# Mutating a minibinder against an HNH endonuclease

The target is an HNH endonuclease from Streptomycetaceae.

Target sequence: MQREPESEFTQFCEVCDDEKPLGQFGRRKRAPNGRANVCRRCVRAANNKANRDPSVVRRRRDARLRRVYGITLSDYERMGRQQRWRCAICGQKAAAGDRLVVDHDHDKPHGLAVRRLLCRGENAALGHFGDSSDRLDLGAAYLRKHGK

Starting binder: RLEELYEEYSEEELEEAMRFMRRFFPDLSEENFERFFEENAEGYLDEILEYIESGGSGDKDFMLDVLDDYQEWRYYYGR

Computed backbone of the complex, before any changes:
């Protein structure tokens, strides 16, 4: 990995009291030097403390679903309950340590694209086949021809 | 994009994040993993580093988000 020089300007972090390059502080356009007063490492430590709170975790998940898929966490959970937390294709629950993935139609606009919840493997398989029912049919035919 | 990351994160932090993230993509070539990281990691770096710095005791559901994003990225990558 190529090493890059650090910024030549520094400041002290208000939390850990260490002197650090300005690049290790988050950008803050309203600050006099454009940088936060607390270094990124200390911000991360505070976030780790907050992330033990289930309500913080739920708010983060909700925000991501809204941004990426245009649905709420309540929408996701409703879909999950409707599917009895089983994949819409294979009928199995998600693997241990995983979750059901939001499947969406890449040909439709954000917020209107969501289909159902799938296991990660089934969702990936659709993607490998270009989300094409014709190609999936050809794959199924191929397998039957070879005794599967 | 890498240059922007080096402005905001130390080389050590980026290397730790890459090593951690790499574990979730054992079959991806080094070249393709580095490309995925460069194009997508900015949105996860703080969460990855938070998890590493917690000693692995924090919530790692964000890695499920990374896996979701990889599947979308691969869909457009040429497959």
């Amino acid at each position: 990995m190529q090493r890059e020089p650090e910024s030549e300007f520094t400041q002290f972090c208000e939390v850990c009291d260490d002197e650090k390059p300005l690049g290790q502080f988050g950008r803050r356009k309203r600050a006099p030097n454009g940088r936060a007063n607390v270094c990124r490492r200390c911000v991360r430590a505070a976030n780790n403390k907050a992330n033990r709170d289930p309500s913080v975790v739920r708010r983060r998940r909700d925000a991501r679903l809204r941004r990426v898929y245009g649905i709420t966490l309540s929408d996701y959970e409703r879909m999950g309950r409707q599917q009895r937390w089983r994949c819409a294709i294979c009928g199995q629950k998600a693997a241990a340590g995983d979750r059901l993935v939001v499947d969406h139609d890449h040909d439709k606009p954000h917020g209107l694209a969501v289909r159902r919840l799938l296991c990660r493997g089934e969702n990936a398989a659709l993607g490998h086949f270009g989300d094409s029912s014709d190609r999936l049919d050809l794959g199924a035919a191929y397998l039957r021809k070879h005794g599967k | 994009r890498l240059e922007e990351l080096y402005e905001e994160y130390s080389e050590e932090e980026l290397e730790e994040a890459m090593r951690f993230m790499r574990r979730f993509f054992p079959d991806l070539s080094e070249e393709n993993f580095e490309r995925f990281f460069e194009e997508n990691a900015e949105g996860y770096l703080d969460e990855i580093l938070e998890y590493i710095e917690s000693g692995g005791s924090g919530d790692k559901d964000f890695m499920l988000d990374v896996l979701d994003d990889y599947q979308e990225w691969r869909y457009y990558y040429g497959r």

Every structure and binding outcome here is a prediction from modelling, not a measurement.

## 1. Position 53

What does E to W at position 53, in binder helix 3, do to the starting design?

Prediction: Computed binding goes down. Binder E53 forms salt bridges with target R41 and R44, whereas the tryptophan candidate cannot be placed reliably. A bulky, neutral ring is probably a poor substitute for an acid between two arginines. The starting design remains the incumbent, the best design so far.

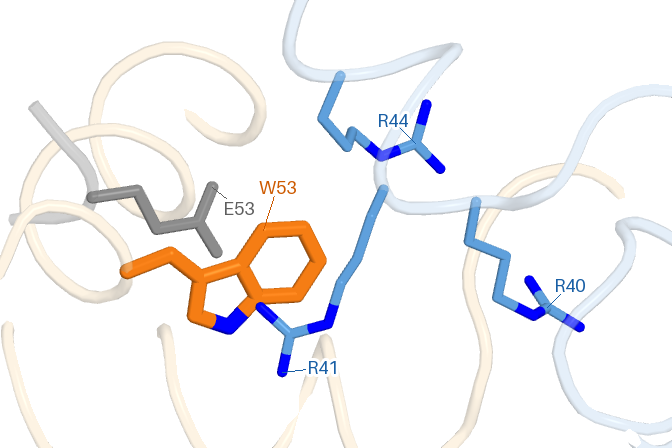
E to W at position 53 near target R40, R41 and R44, with the old side chain gray, the new one orange and target residues blue. Throughout, dashed lines are the polar contacts of just the one model drawn; only those that persist from model to model count as bonds in the text.

## 2. Position 6

How does Y to K at position 6, in helix 1, fare?

Prediction: The candidate ranks about level with the incumbent, which stays. Binder Y6 only grazes target Q2, and lysine finds no lasting partner. Elsewhere, binder Q71 trades a hydrogen bond to target R120 for one to N123, and binder D61 loses its salt bridge to target R61.

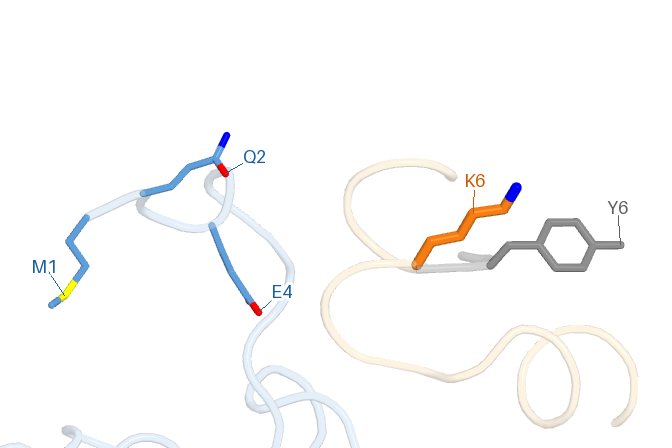
Y to K at position 6, with target M1, Q2 and E4.

## 3. Position 15

What follows from E to Q at position 15, in helix 2?

Prediction: Computed binding is essentially unchanged, and the mutation is dropped. Neither side chain holds a contact with the target, which may be why removing this charge matters little.

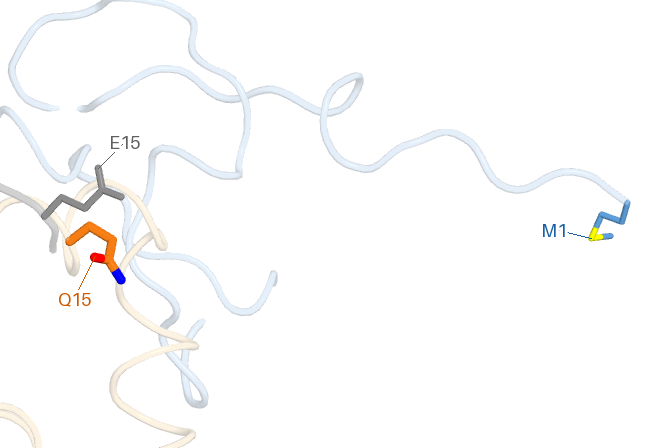
E to Q at position 15, with target M1.

## 4. Position 8

How does E to D at position 8, in helix 1, compare with the incumbent?

Prediction: It ranks about the same, so E8 stays. The glutamate forms salt bridges with target R27 and R40 and rests against R40. The shorter aspartate keeps only the R27 bridge and an existing backbone hydrogen bond to R40, suggesting that the other contacts are dispensable.

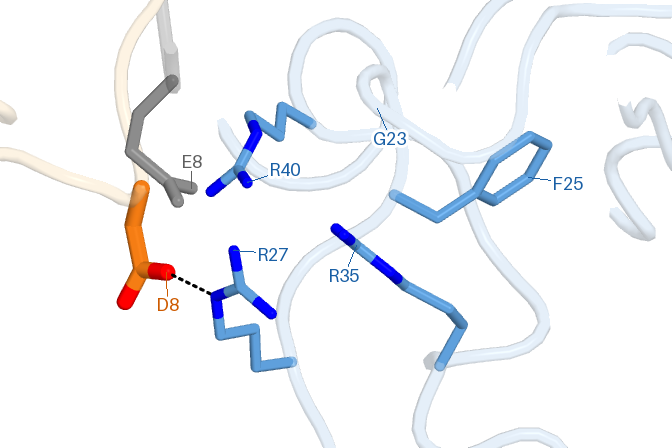
E to D at position 8, with target residues including R27 and R40.

## 5. Position 64

What happens with L to F at position 64, in helix 4?

Prediction: The candidate ranks far worse and is discarded. Binder L64 nestles against target D98 and R99, but phenylalanine yields no dependable model of the complex. Both side chains are hydrophobic, so the larger, rigid ring may simply not fit.

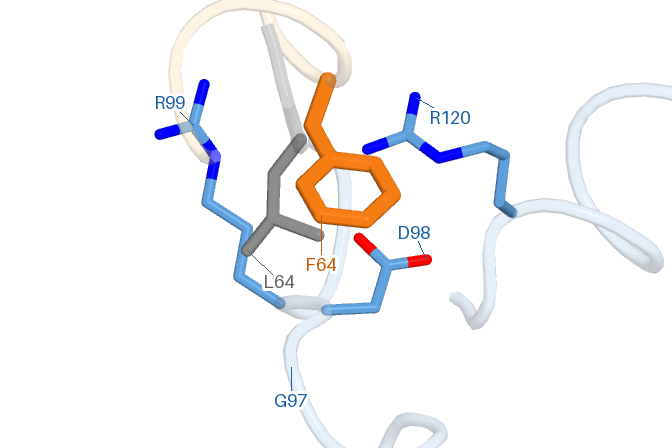
L to F at position 64, with target G97, D98, R99 and R120.

## 6. Position 50

Where does E to D at position 50, in helix 3, leave computed binding?

Prediction: It holds roughly steady, and the incumbent stays. Binder E50 lies against target R44, N47 and N48, hydrogen-bonding to both asparagines, while aspartate reaches only N48. Binder E72 gains a hydrogen bond to target Y69, and binder E8 loses its salt bridges. These changes may offset one another or each count for little.

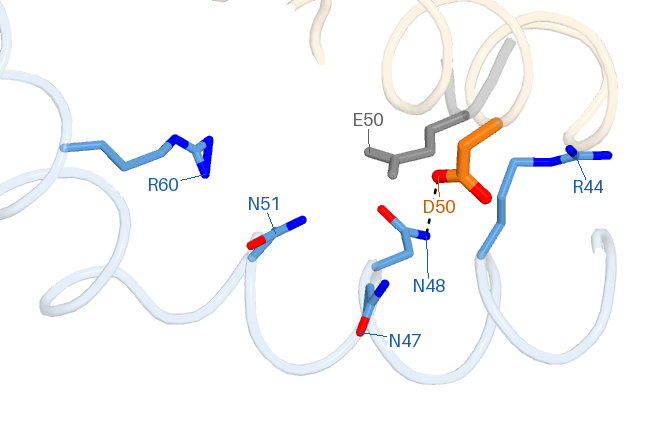
E to D at position 50, with target residues including R44, N47 and N48.

## 7. Position 43

How does G to Q at position 43, in helix 3, fare?

Prediction: The candidate ranks better and becomes the incumbent, carrying Q43 forward. Neither residue has a stable target contact, but the binder repositions. Its E7 gains a backbone-to-backbone hydrogen bond with target R27, its E8 leaves target R27 and R40 for a salt bridge with R28, and its D46 hydrogen-bonds to target N47.

No direct contact explains the gain. Glutamine favors a helix more than glycine does, so it may steady helix 3.

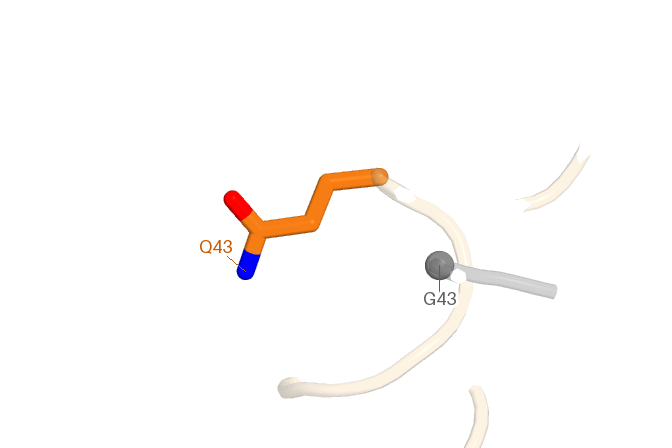
G to Q at position 43, with no target residue close enough to draw.

## 8. Position 7

What does E to L at position 7, in helix 1, do?

Prediction: The ranking hardly moves, so E7 stays. The hydrogen bond to target R27 survives, as it involves only backbone atoms. Leucine adds packing against that arginine, and binder E15 gains a salt bridge to target R3, without evident benefit.

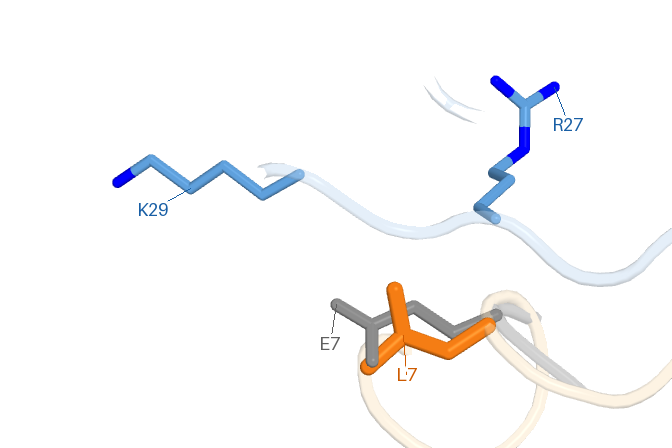
E to L at position 7, with target R27 and K29.

## 9. Position 12

What is the effect of E to S at position 12, in helix 2?

Prediction: The candidate has about the same predicted affinity and is set aside. Neither residue engages the target consistently, so this charge, like that at position 15, appears to contribute little.

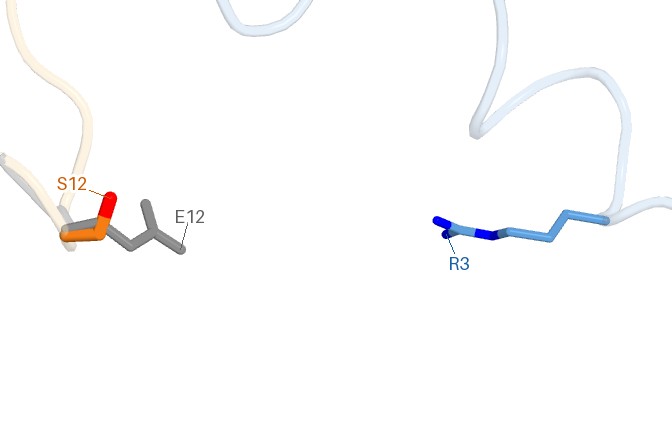
E to S at position 12, with target R3.

## 10. Position 71

How does Q to Y at position 71, in helix 4, rank?

Prediction: It ranks worse, and Q71 is retained. The glutamine hydrogen-bonds to target N123 and the backbone of target R120. Tyrosine instead leans against target R120 and A124, which apparently does not make up for the amide's lost bonds.

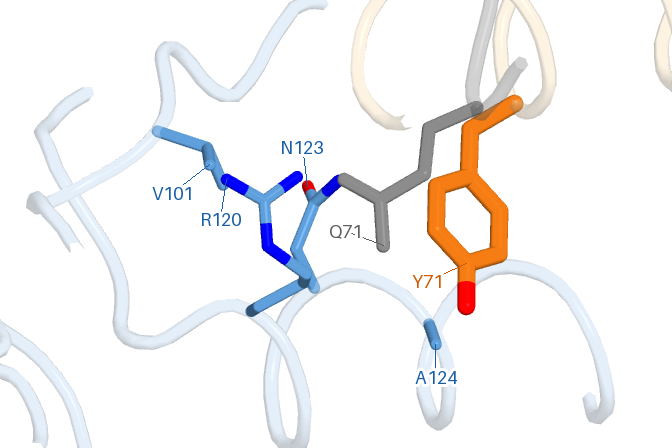
Q to Y at position 71, with target V101, R120, N123 and A124.

## 11. Position 74

What follows from R to S at position 74, in helix 4?

Prediction: Computed binding stays about level, and the incumbent stands. Binder R74 only brushes target A124, G127 and H128, and serine has no regular contact. The binder shifts, returning its E8 to target R27 and R40 and giving up the contacts gained in candidate 7. Those contacts therefore seem unlikely to explain that earlier improvement.

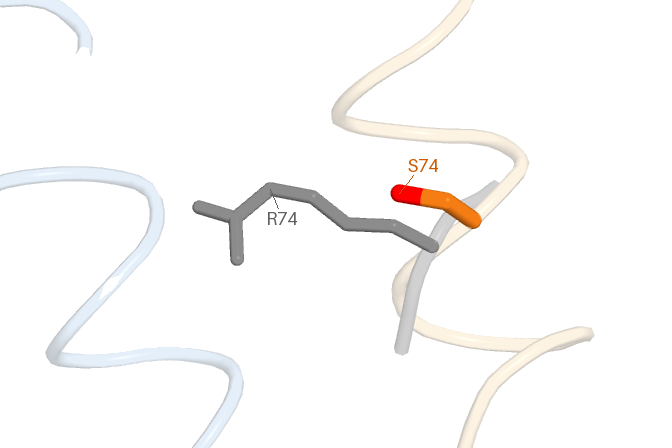
R to S at position 74, with the old binder overlaid on the new pose and no target residue close enough to draw.

## 12. Position 67

What happens with L to I at position 67, in helix 4?

Prediction: The candidate's predicted affinity is lower, so L67 stays. Both isomers sit against target R120, and the binder shifts much as it does harmlessly in candidate 11, so the contacts leave the loss unexplained. Isoleucine branches closer to the backbone and may suit this helix less well.

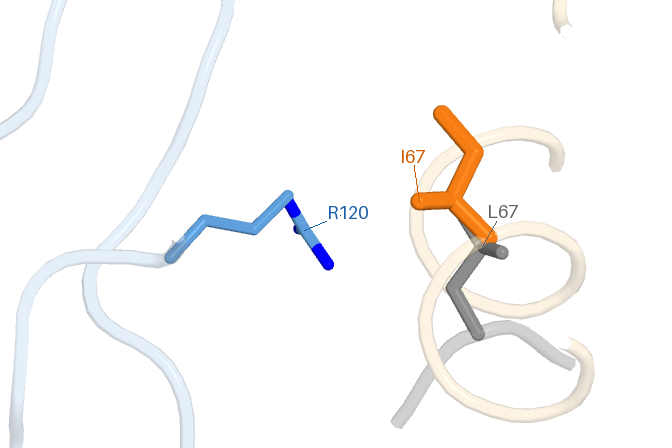
L to I at position 67, with target R120.

## 13. Position 65

How does D to E at position 65, in helix 4, compare with the incumbent?

Prediction: Computed binding goes down, and the mutation is dropped. Either acid forms a salt bridge with target R99, so that contact does not account for the difference. The longer side chain may pay more in strain or lost flexibility to make the same bridge.

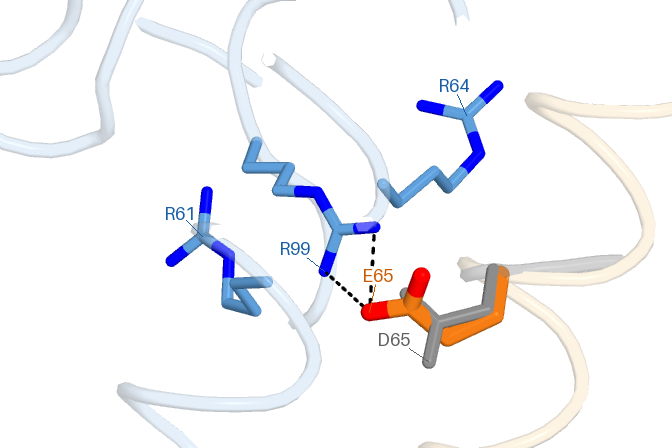
D to E at position 65, with target R61, R64 and R99.

## 14. Position 68

What does D to E at position 68, one helical turn along, do?

Prediction: It sends computed binding sharply down, so D68 stays. The aspartate forms salt bridges with target R64, R99 and R120, while the glutamate candidate has no trustworthy bound arrangement. Since the charge is the same, this arginine cluster probably calls for the shorter side chain.

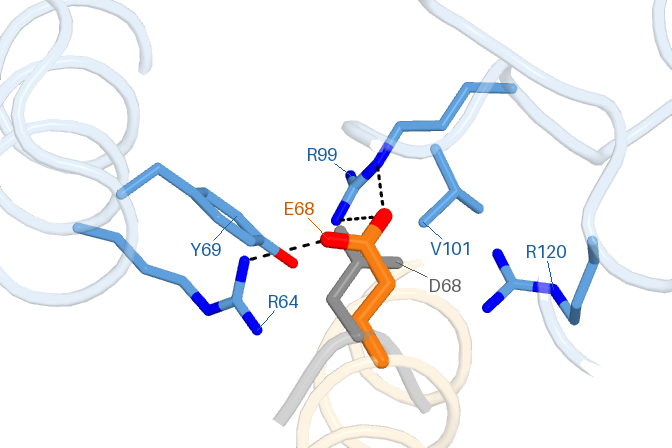
D to E at position 68, with target residues including R64, R99 and R120.

## 15. Position 64

How does L to R at position 64, in helix 4, fare?

Prediction: The candidate ranks worse and is not kept. Leucine touches target D98 and R99. The new arginine keeps the R99 packing and hydrogen-bonds to the backbone of target G97, but loses the D98 contact and brings a positive charge close to R99. Repulsion plausibly outweighs the added bond.

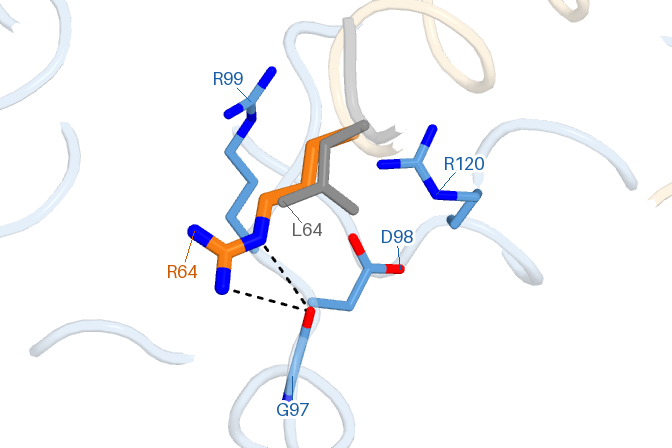
L to R at position 64, with target G97, D98, R99 and R120.

## 16. Position 71

Where does Q to T at position 71, in helix 4, leave predicted affinity?

Prediction: It is lower, and the incumbent stays. Threonine touches target A124 but loses glutamine's hydrogen bonds to target R120 and N123. The binder also moves, shedding the contacts gained in candidate 7 while its E50 engages target R44 and N47. Together with the tyrosine result, this suggests that glutamine's reach and amide group both matter.

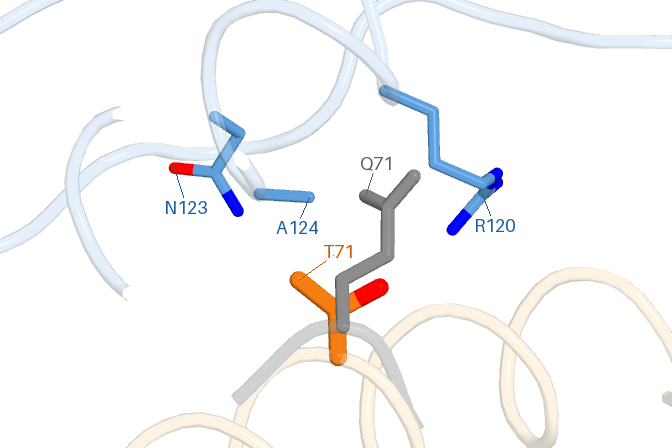
Q to T at position 71, with target R120, N123 and A124 and the old binder overlaid on the new pose.

## 17. Position 24

What is the effect of F to Y at position 24, in helix 2?

Prediction: Computed binding goes up by a large margin, and the candidate becomes the incumbent. Binder F24 has no persistent target contact, whereas tyrosine hydrogen-bonds to the backbone of target G97 and settles against target D98 and R120. The added hydroxyl probably anchors the ring there.

The binder also shifts, bringing its E8 and Y9 onto target R40 and releasing the contacts gained in candidate 7, so the new hydrogen bond may not be the whole explanation.

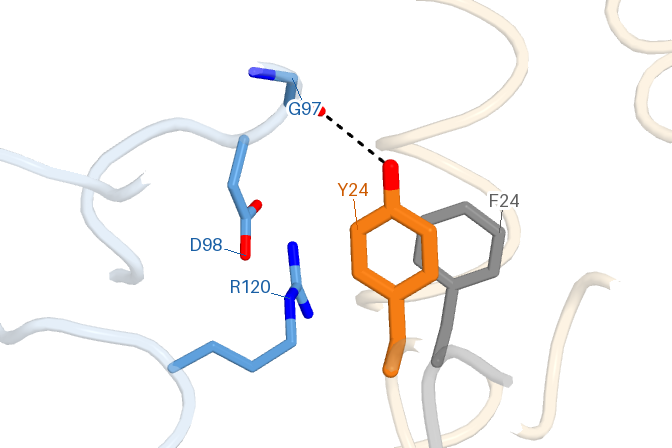
F to Y at position 24, with target G97, D98 and R120 and the old binder overlaid on the new pose.

## What the target wants from a binder

The best design combines G to Q at position 43 with F to Y at position 24. It ranks far better than the start, and its interface is modelled with confidence.

Final binder: RLEELYEEYSEEELEEAMRFMRRYFPDLSEENFERFFEENAEQYLDEILEYIESGGSGDKDFMLDVLDDYQEWRYYYGR

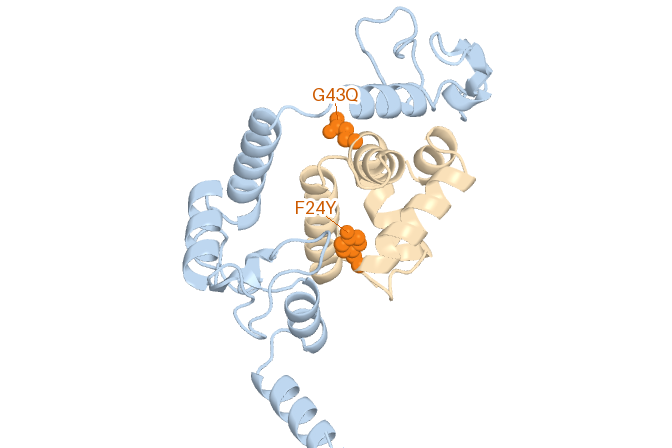
The final complex, with the target pale blue, the binder pale orange and the side chains that differ from the start as orange spheres.

The predictions favor well-placed acids against this arginine-rich surface. Binder D68 meets target R64, R99 and R120, and binder D65 pairs with target R99, with aspartate preferred at both positions. Binder E13, D46 and E53 gather around target R44, although only E53 is probed by mutation.

Around these charges, the predictions favor binder Y24 to hydrogen-bond with the target backbone, leucine at positions 64 and 67, and a hydrogen-bonding glutamine at 71. Glutamine also beats glycine at 43, apparently indirectly. Binder E72, Y75 and Y76 cover the patch around target H104 and H106, but their preferences are untested. The mutations tried at binder positions 6, 7, 8, 12, 15, 50 and 74 make little difference.

In the binder, the predictions argue against lengthening the acids at 65 and especially 68, placing phenylalanine or arginine at 64, using isoleucine at 67, replacing E53 with tryptophan, or exchanging Q71 for tyrosine or threonine.